# Editing a minibinder against DNA polymerase III subunit delta

The starting design is a 71-residue minibinder that lays its first strand alongside a strand of bacterial DNA polymerase III subunit delta, with a helix and a loop resting on the target's helical surface.

Target sequence, possibly a single domain: MLEIQRLSVAEAAILLEGARLKATELAIPMCTAVTDESGHLITFERMDGGKISSISIAIDKAFTGAVARKGTHVYNQLCVPGKGTFGIHVTNGGHFSIIGGGLPVTVNGAIVGGVGVSSGTADEDLIVAEAAVAWFRERTGFAE

Starting design: GDDEYTTQTIYPLRDERQLESILDFLRRNRVIRDRGDDDDEITPTIEEETTVKNDDGSYTLYLVQRYRRRR

Here is the predicted structure of the unmutated complex.
């Protein structure tokens, strides 16, 4: 029997809050998704002005961060012809994102969920996702 | 204008415990201080709150919230 730690719905709401605060600072309306440790959606939020295409993209980034246990920007560098992970983006029904803006959420070294942000550039999406995790740390006191 | 934005947020909730947990969180987070001082308060207002009890006993909470920056 395994014991698995998972984000609560309130903890997922804290991640949304952190993303929202940074997105507002950047003046970029975003879509943000938070998943559990298995990549299943806990919550999703769209700011008015967030791109429609970013709805599914944010969810895919959150899924990927949780289940791949790495930021999606890492896979952008690895998923190229000639490298070992080329083609990973067409697995999981095409929901494995290689676009920056998805991150694992960890507590004491364990993956407890994923966060995904979309509607800016990949770098802007990553900045917002990182801010969401940083805000989660500040609000909860949990160690990485 | 620029000091105001609206969000649409969806929570697929497994059970009533999760519903009460998120409703508790929303009640407690009525004022958010940006940058740590009183000069950039963000005040959320719930414009719409819809809770649906699904056939499998789960819940879906849908929110429309308006955020205003106080000056």
């Amino acid at each position: 029997m395994l014991e698995i730690q998972r984000l609560s719905v309130a903890e997922a709401a804290i991640l949304l809050e952190g993303a929202r605060l940074k997105a507002t600072e950047l003046a970029i309306p975003m879509c943000t998704a938070v998943t559990d440790e298995s990549g299943h959606l806990i919550t999703f939020e769209r700011m008015d002005g967030g791109k429609i295409s970013s709805i599914s993209i944010a969810i895919d980034k959150a899924f990927t961060g949780a289940v791949a246990r790495k930021g999606t920007h890492v896979y952008n560098q690895l998923c190229v012809p000639g490298k070992g992970t080329f083609g990973i983006h067409v697995t999981n029904g095409g929901h494995f994102s290689i676009i920056g803006g998805g991150l694992p959420v960890t507590v004491n070294g364990a993956i407890v969920g994923g966060v995904g942000v979309s509607s800016g550039t990949a770098d802007e999406d990553l900045i917002v996702a990182e801010a969401a995790v940083a805000w989660f740390r500040e609000r909860t006191g949990f160690a990485e | 204008g620029d000091d105001e934005y609206t969000t649409q947020t969806i929570y697929p909730l497994r059970d009533e415990r999760q519903l009460e947990s998120i409703l508790d969180f929303l009640r407690r987070n009525r004022v958010i201080r940006d940058r740590g001082d009183d000069d950039d308060e963000i005040t959320p207002t719930i414009e719409e709150e819809t809770t649906v009890k699904n056939d499998d006993g789960s819940y879906t909470l849908y929110l429309v919230q308006r955020y205003r920056r106080r000056r």

Binder T6, Q8 and I10 form backbone hydrogen bonds with target D48, R46 and F44, respectively. Binder Y5 lies against target R20, T24 and M47, while F25 covers target A10, A13 and I14. Below, residues belong to the binder unless marked as the target's.

All structures and changes in binding described here are predictions, not measurements. Each design is built from and compared with the reference, the best design so far.

## Y67->F

With Y67->F, the design is more likely to bind, by the model. On the third strand, Y67 both touches target R20 and hydrogen-bonds to it. Phenylalanine keeps only the ring contact, suggesting that the hydroxyl does not repay the cost of shedding its water. This design becomes the reference.

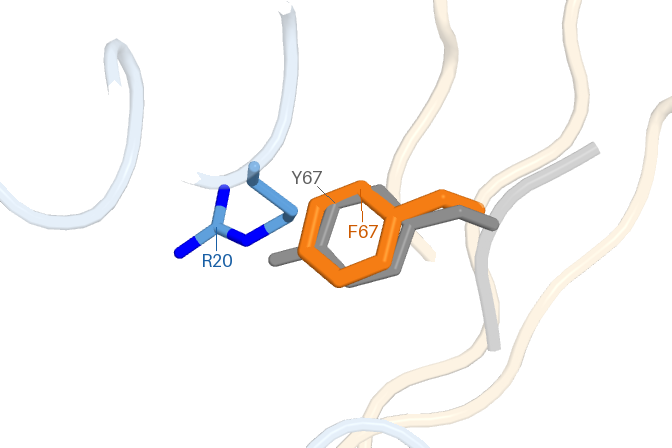
Y67->F beside target R20, with the old side chain gray, the new one orange and target residues blue. Each close-up shows one of several predicted models, with close polar atoms joined by dashes; the text counts only contacts that most of the models share.

## I10->F, R35->K and F67->W

Together, I10->F, R35->K and F67->W are predicted to be harmful. F10 keeps its backbone bonds and adds contact with target L41, K35 grazes target E138 as arginine does, and W67 stays against target R20. These contacts do not explain the decline, and the edits are dropped.

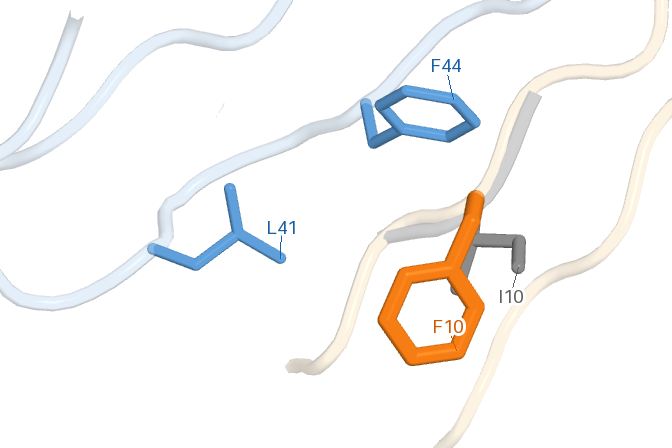
I10->F with target L41 and F44.

## Y11->S, F25->Y and I42->F

Combining Y11->S, F25->Y and I42->F leaves the design far less likely to bind, by the model, with no reliable placement on the target. Serine removes a ring that lies against target V9 and T43, and tyrosine brings a hydroxyl toward the nonpolar patch under F25. Either could be costly, though the edit at I42, which only brushes target L21, cannot be excluded. The reference stands.

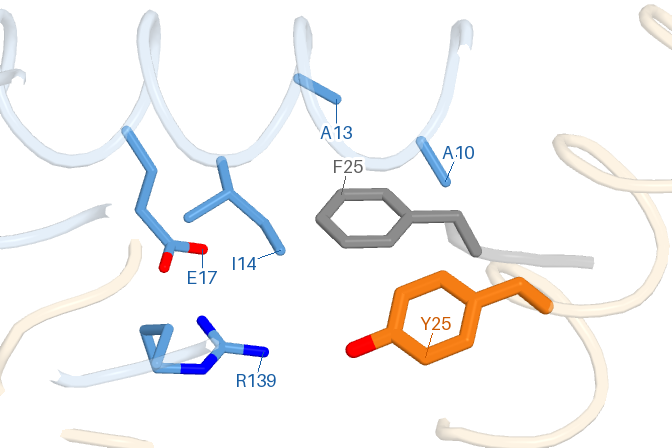
F25->Y overlaid on the reference pose, with target A10, A13, I14, E17 and R139.

## S21->Y

The single edit S21->Y is predicted to be harmful. Serine on the helix scarcely reaches target V9 and A10, whereas tyrosine presses against both. R14 also moves away from target R6. The added contact brings no benefit, perhaps because a bulky ring shifts the helix, and serine is retained.

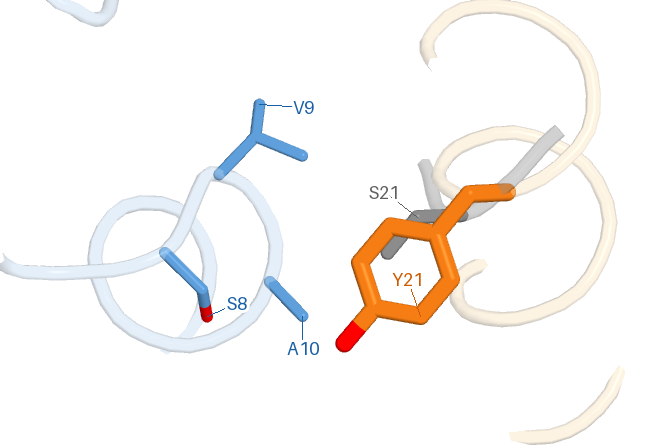
S21->Y with target S8, V9 and A10.

## Y5->E, L13->H and F25->W

A design carrying Y5->E, L13->H and F25->W is much less likely to bind, by the model, and is discarded. Its position is too uncertain to assign contacts. Glutamate replaces the ring spanning target R20, T24 and M47, histidine puts a polar group where leucine meets target V9, and tryptophan enlarges the helix's main contact. Their effects cannot be separated here.

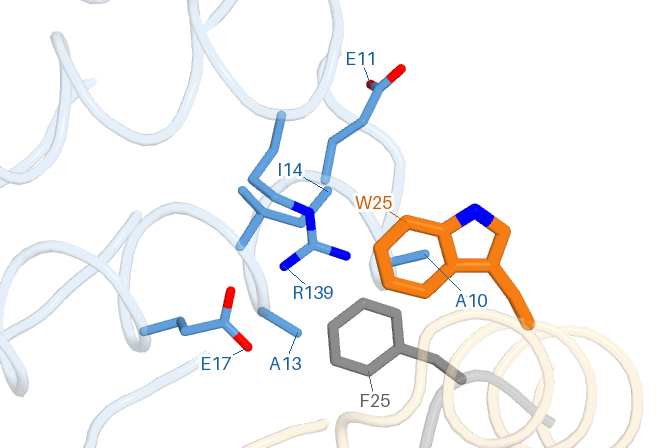
F25->W overlaid on the reference pose, with target A10, E11, A13, I14, E17 and R139.

## Y5->E, I32->M and R35->M

The set Y5->E, I32->M and R35->M is predicted to be very harmful and yields no dependable pose. In the reference, which is kept, loop residue I32 sits against target E17 and L21, and R35 skims target E138. Y5->E recurs from the previous design, making loss of that ring a plausible but unproven cause.

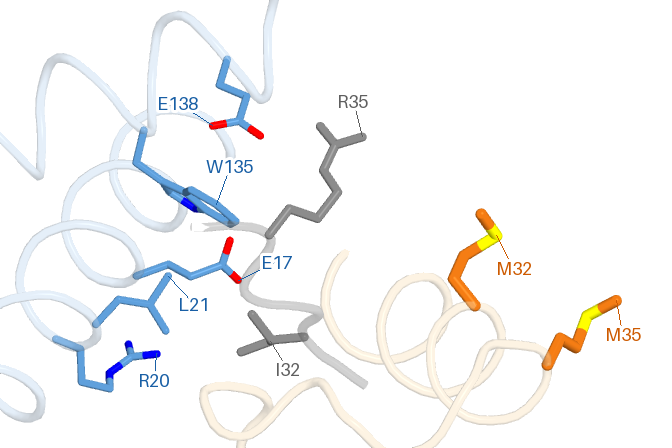
I32->M and R35->M overlaid on the reference pose, with target E17, R20, L21, W135 and E138.

## G1->S, Q18->E and R35->P

G1->S, Q18->E and R35->P are jointly predicted to be helpful. Position 1 has no lasting contact either way, but E18 settles against target V9, which glutamine only grazes. P35 exchanges a marginal contact with target E138 for one with target W135. Proline suits an aromatic neighbor and may stiffen the loop, although no edit is isolated. All three carry forward.

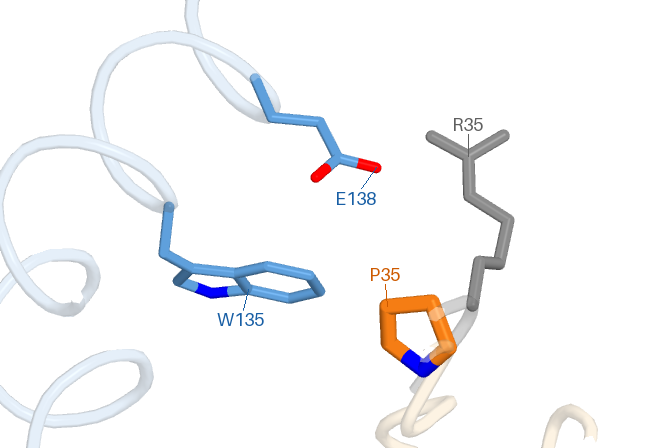
R35->P with target W135 and E138.

## D2->L, P12->L and S21->E

Adding D2->L, P12->L and S21->E makes the design more likely to bind, by the model. Unlike the unengaged aspartate, L2 lies against target T24 and A27 and forms a backbone bond with the former. L12 still touches target L41 and supplies the backbone NH that proline lacks, consistent with its new hydrogen bond to target I42.

E21 rests against target V9 and A10 and hydrogen-bonds to target S8 and the backbone of target A10. A carboxylate suits the exposed NH groups at the start of a helix. Nearby, Y11 and R14 gain contact with target A13 and R6, respectively. Credit belongs to the set, and this design becomes the reference.

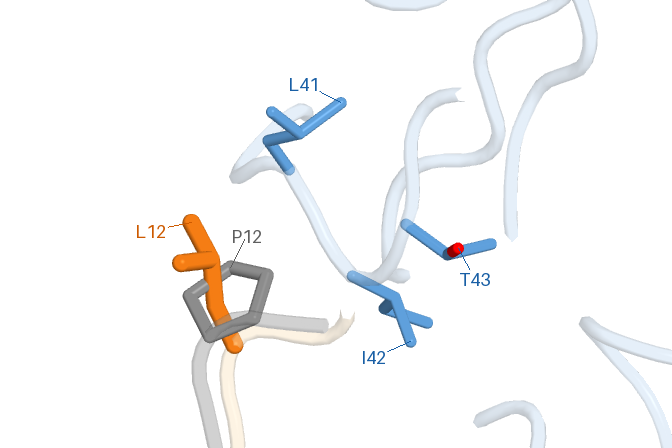
P12->L with target L41, I42 and T43.

## L2->P, E21->K and I22->Y

For L2->P, E21->K and I22->Y, the predicted effect is strongly harmful. P2 lets go of target T24 and A27, and K21 cannot accept the hydrogen bonds that glutamate does. Y22 still meets target V9, but E18 loses that contact and F25 loses target I14, suggesting a displaced helix. None is kept.

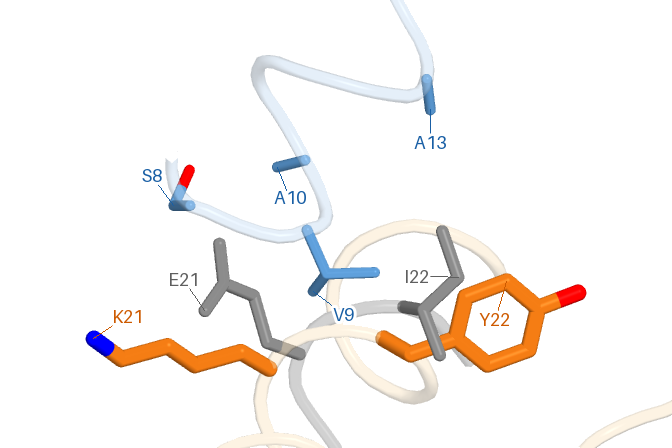
E21->K and I22->Y with target S8, V9, A10 and A13.

## D15->N, F25->W and N54->H

D15->N, F25->W and N54->H are predicted to be harmless, with no clear gain, so the reference stays. Positions 15 and 54 make no persistent target contact, and W25 covers target A10, A13 and I14 as phenylalanine does. The patch apparently accommodates a larger ring, which shifts suspicion in the earlier W25 design toward Y5->E or L13->H.

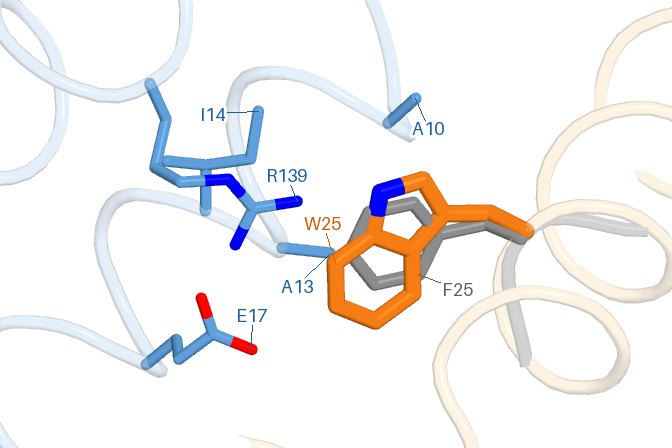
F25->W with target A10, A13, I14, E17 and R139.

## D34->P

With D34->P, the design is about as likely to bind, by the model. Both residues lean on target L21 from the loop, so this contact seems not to depend on the charge. The reference keeps aspartate.

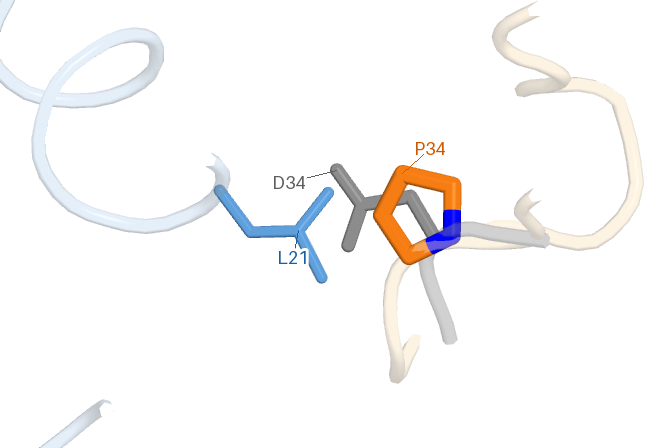
D34->P beside target L21.

## I10->Y, L13->Q and E21->D

The combination of I10->Y, L13->Q and E21->D is predicted to be very harmful and is dropped. Y10 preserves the strand's bonds and Q13 still touches target V9, but D21 loses its hold on target S8, V9 and A10. E18 and F25 also lose contacts. Aspartate keeps the charge but is shorter, so reach may matter at position 21.

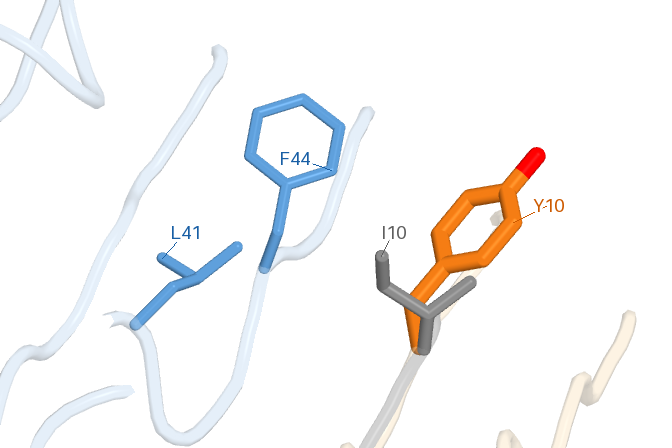
I10->Y with target L41 and F44.

## D39->G

The edit D39->G is predicted to be harmless. Neither residue engages the target from this loop, which probably explains why removing the charge changes little. The reference is unchanged.

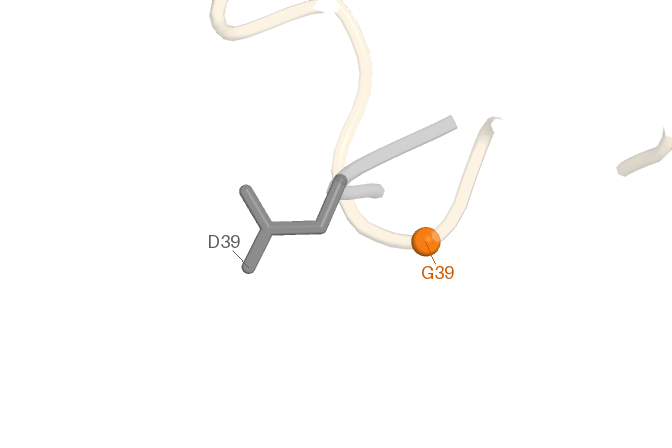
D39->G, with no target residue close enough to be drawn.

## L13->A, F25->V and F67->N

After L13->A, F25->V and F67->N, the design is far less likely to bind, by the model. A13 no longer reaches target V9, V25 retains only target A10, and N67 leaves target R20. E21 loses part of its contact as well. Each edit removes nonpolar surface, a likely shared cause, and all are discarded.

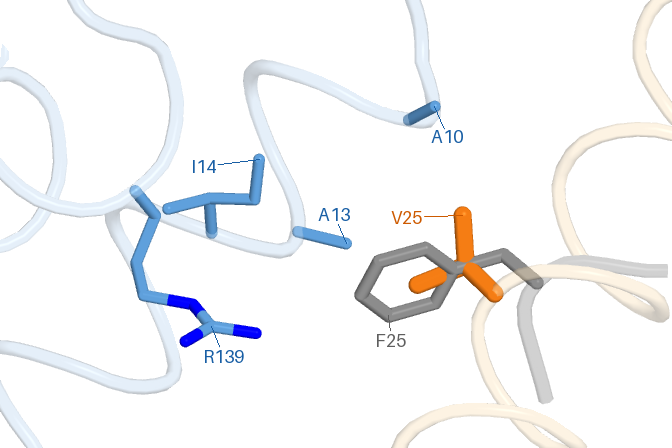
F25->V with target A10, A13, I14 and R139.

## L2->E, E21->R and N29->I

Taken together, L2->E, E21->R and N29->I are predicted to be severely harmful. E2 disengages, and R21 touches target V9 without glutamate's hydrogen bonds. I29 gives up faint contacts with target E17 and R139, while neighboring I32, D34 and P35 each lose a contact. The damage spans terminus, helix and loop, and the reference stands.

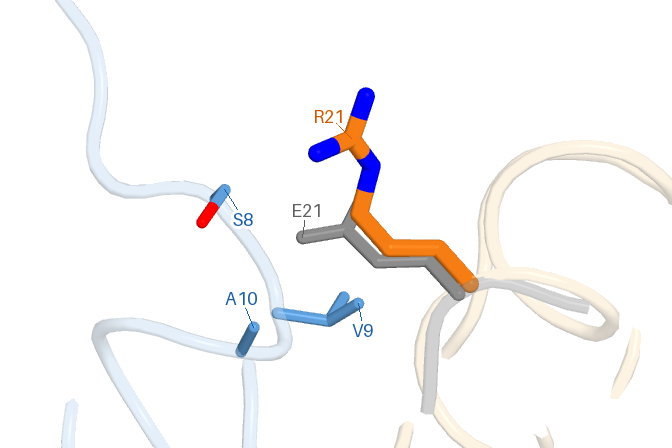
E21->R with target S8, V9 and A10.

## T9->V, R14->N and R69->L

T9->V, R14->N and R69->L make the design less likely to bind, by the model. Valine keeps threonine's shape but cannot hydrogen-bond to target E45, although T7 picks up such a bond. L69 loses arginine's bond to target T24. N14 removes a like-charge pairing with target R6, but also the contact. The lost polar bonds may outweigh any relief, and the edits are not kept.

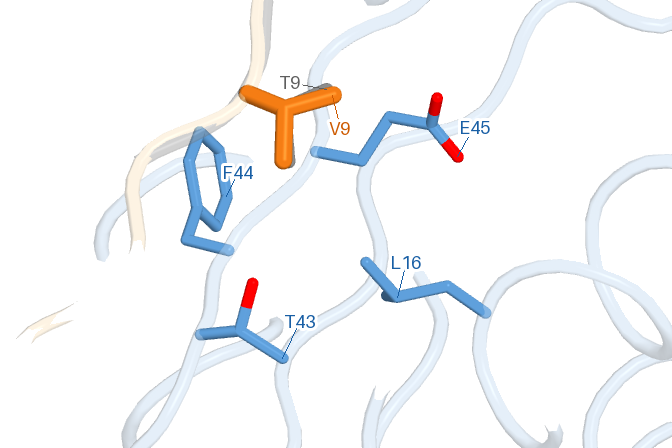
T9->V with target L16, T43, F44 and E45.

## Y11->H, L13->F and F25->L

The prediction for Y11->H, L13->F and F25->L is that they are highly harmful. H11 gains a hydrogen bond to target T43, and F13 stays against target V9. However, L25 no longer covers target A10, and E21 loses target S8 and V9. The new bond apparently cannot offset a less well seated helix, so the reference remains.

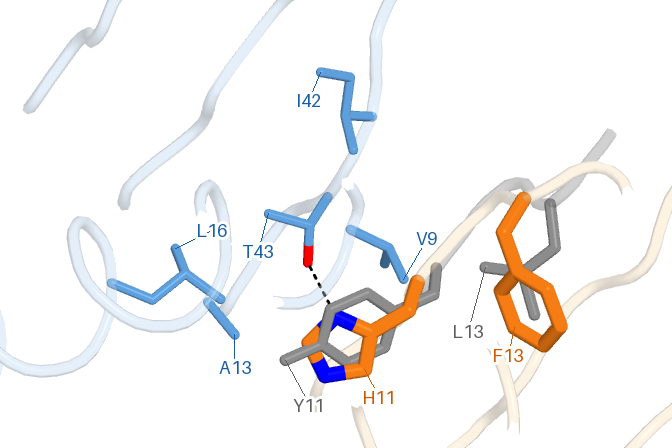
Y11->H and L13->F with target V9, A13, L16, I42 and T43.

## L2->E, Y11->F and R14->I

With L2->E, Y11->F and R14->I, the design is less likely to bind, by the model, and is dropped. F11 matches tyrosine's contacts with target A13 and T43. E2 releases target T24 and A27, and I14 hardly reaches target R6, making those edits the likelier causes.

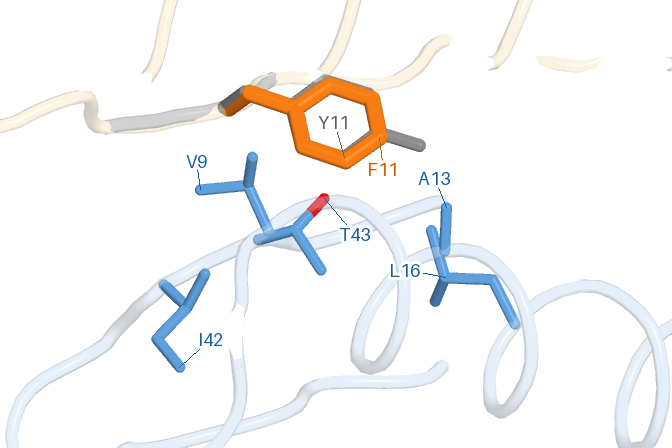
Y11->F with target V9, A13, L16, I42 and T43.

## The final design and what the target favors

The best design carries G1->S, D2->L, P12->L, Q18->E, S21->E, R35->P and Y67->F. By the model, it is far more likely to bind than the starting design, and its interface is confidently predicted.

Final sequence: SLDEYTTQTIYLLRDERELEEILDFLRRNRVIRDPGDDDDEITPTIEEETTVKNDDGSYTLYLVQRFRRRR

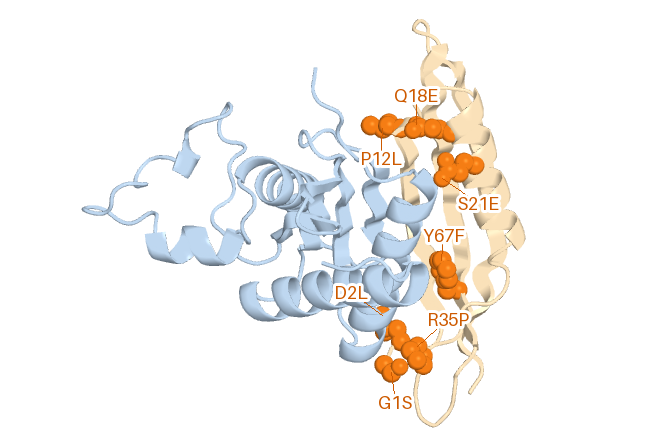
The final complex, with the target pale blue, the binder pale orange and side chains that differ from the start as orange spheres.

The predictions favor a binder strand paired along target I42 to D48, with backbone bonds from positions 6, 8, 10 and 12. Around it, they favor leucine at 2 near target T24 and A27, aromatic rings at 5 and 11, and leucine at 13 against target V9. T9 and R69 supply hydrogen bonds to target E45 and T24.

On the helix, the preferred residues are glutamate at 21, reaching target S8 and A10, and phenylalanine or tryptophan at 25, covering target A10, A13 and I14. Proline at 35 meets target W135, and phenylalanine at 67 is favored over tyrosine beside target R20. Positions 34 and 39 appear tolerant.

The predictions argue against shrinking the nonpolar contacts, placing glutamate at 2 or 5, or using a shorter, aromatic or positive residue at 21. Most of these preferences come from combined edits, and only those at 67 and against tyrosine at 21 rest on a single edit changing the outcome.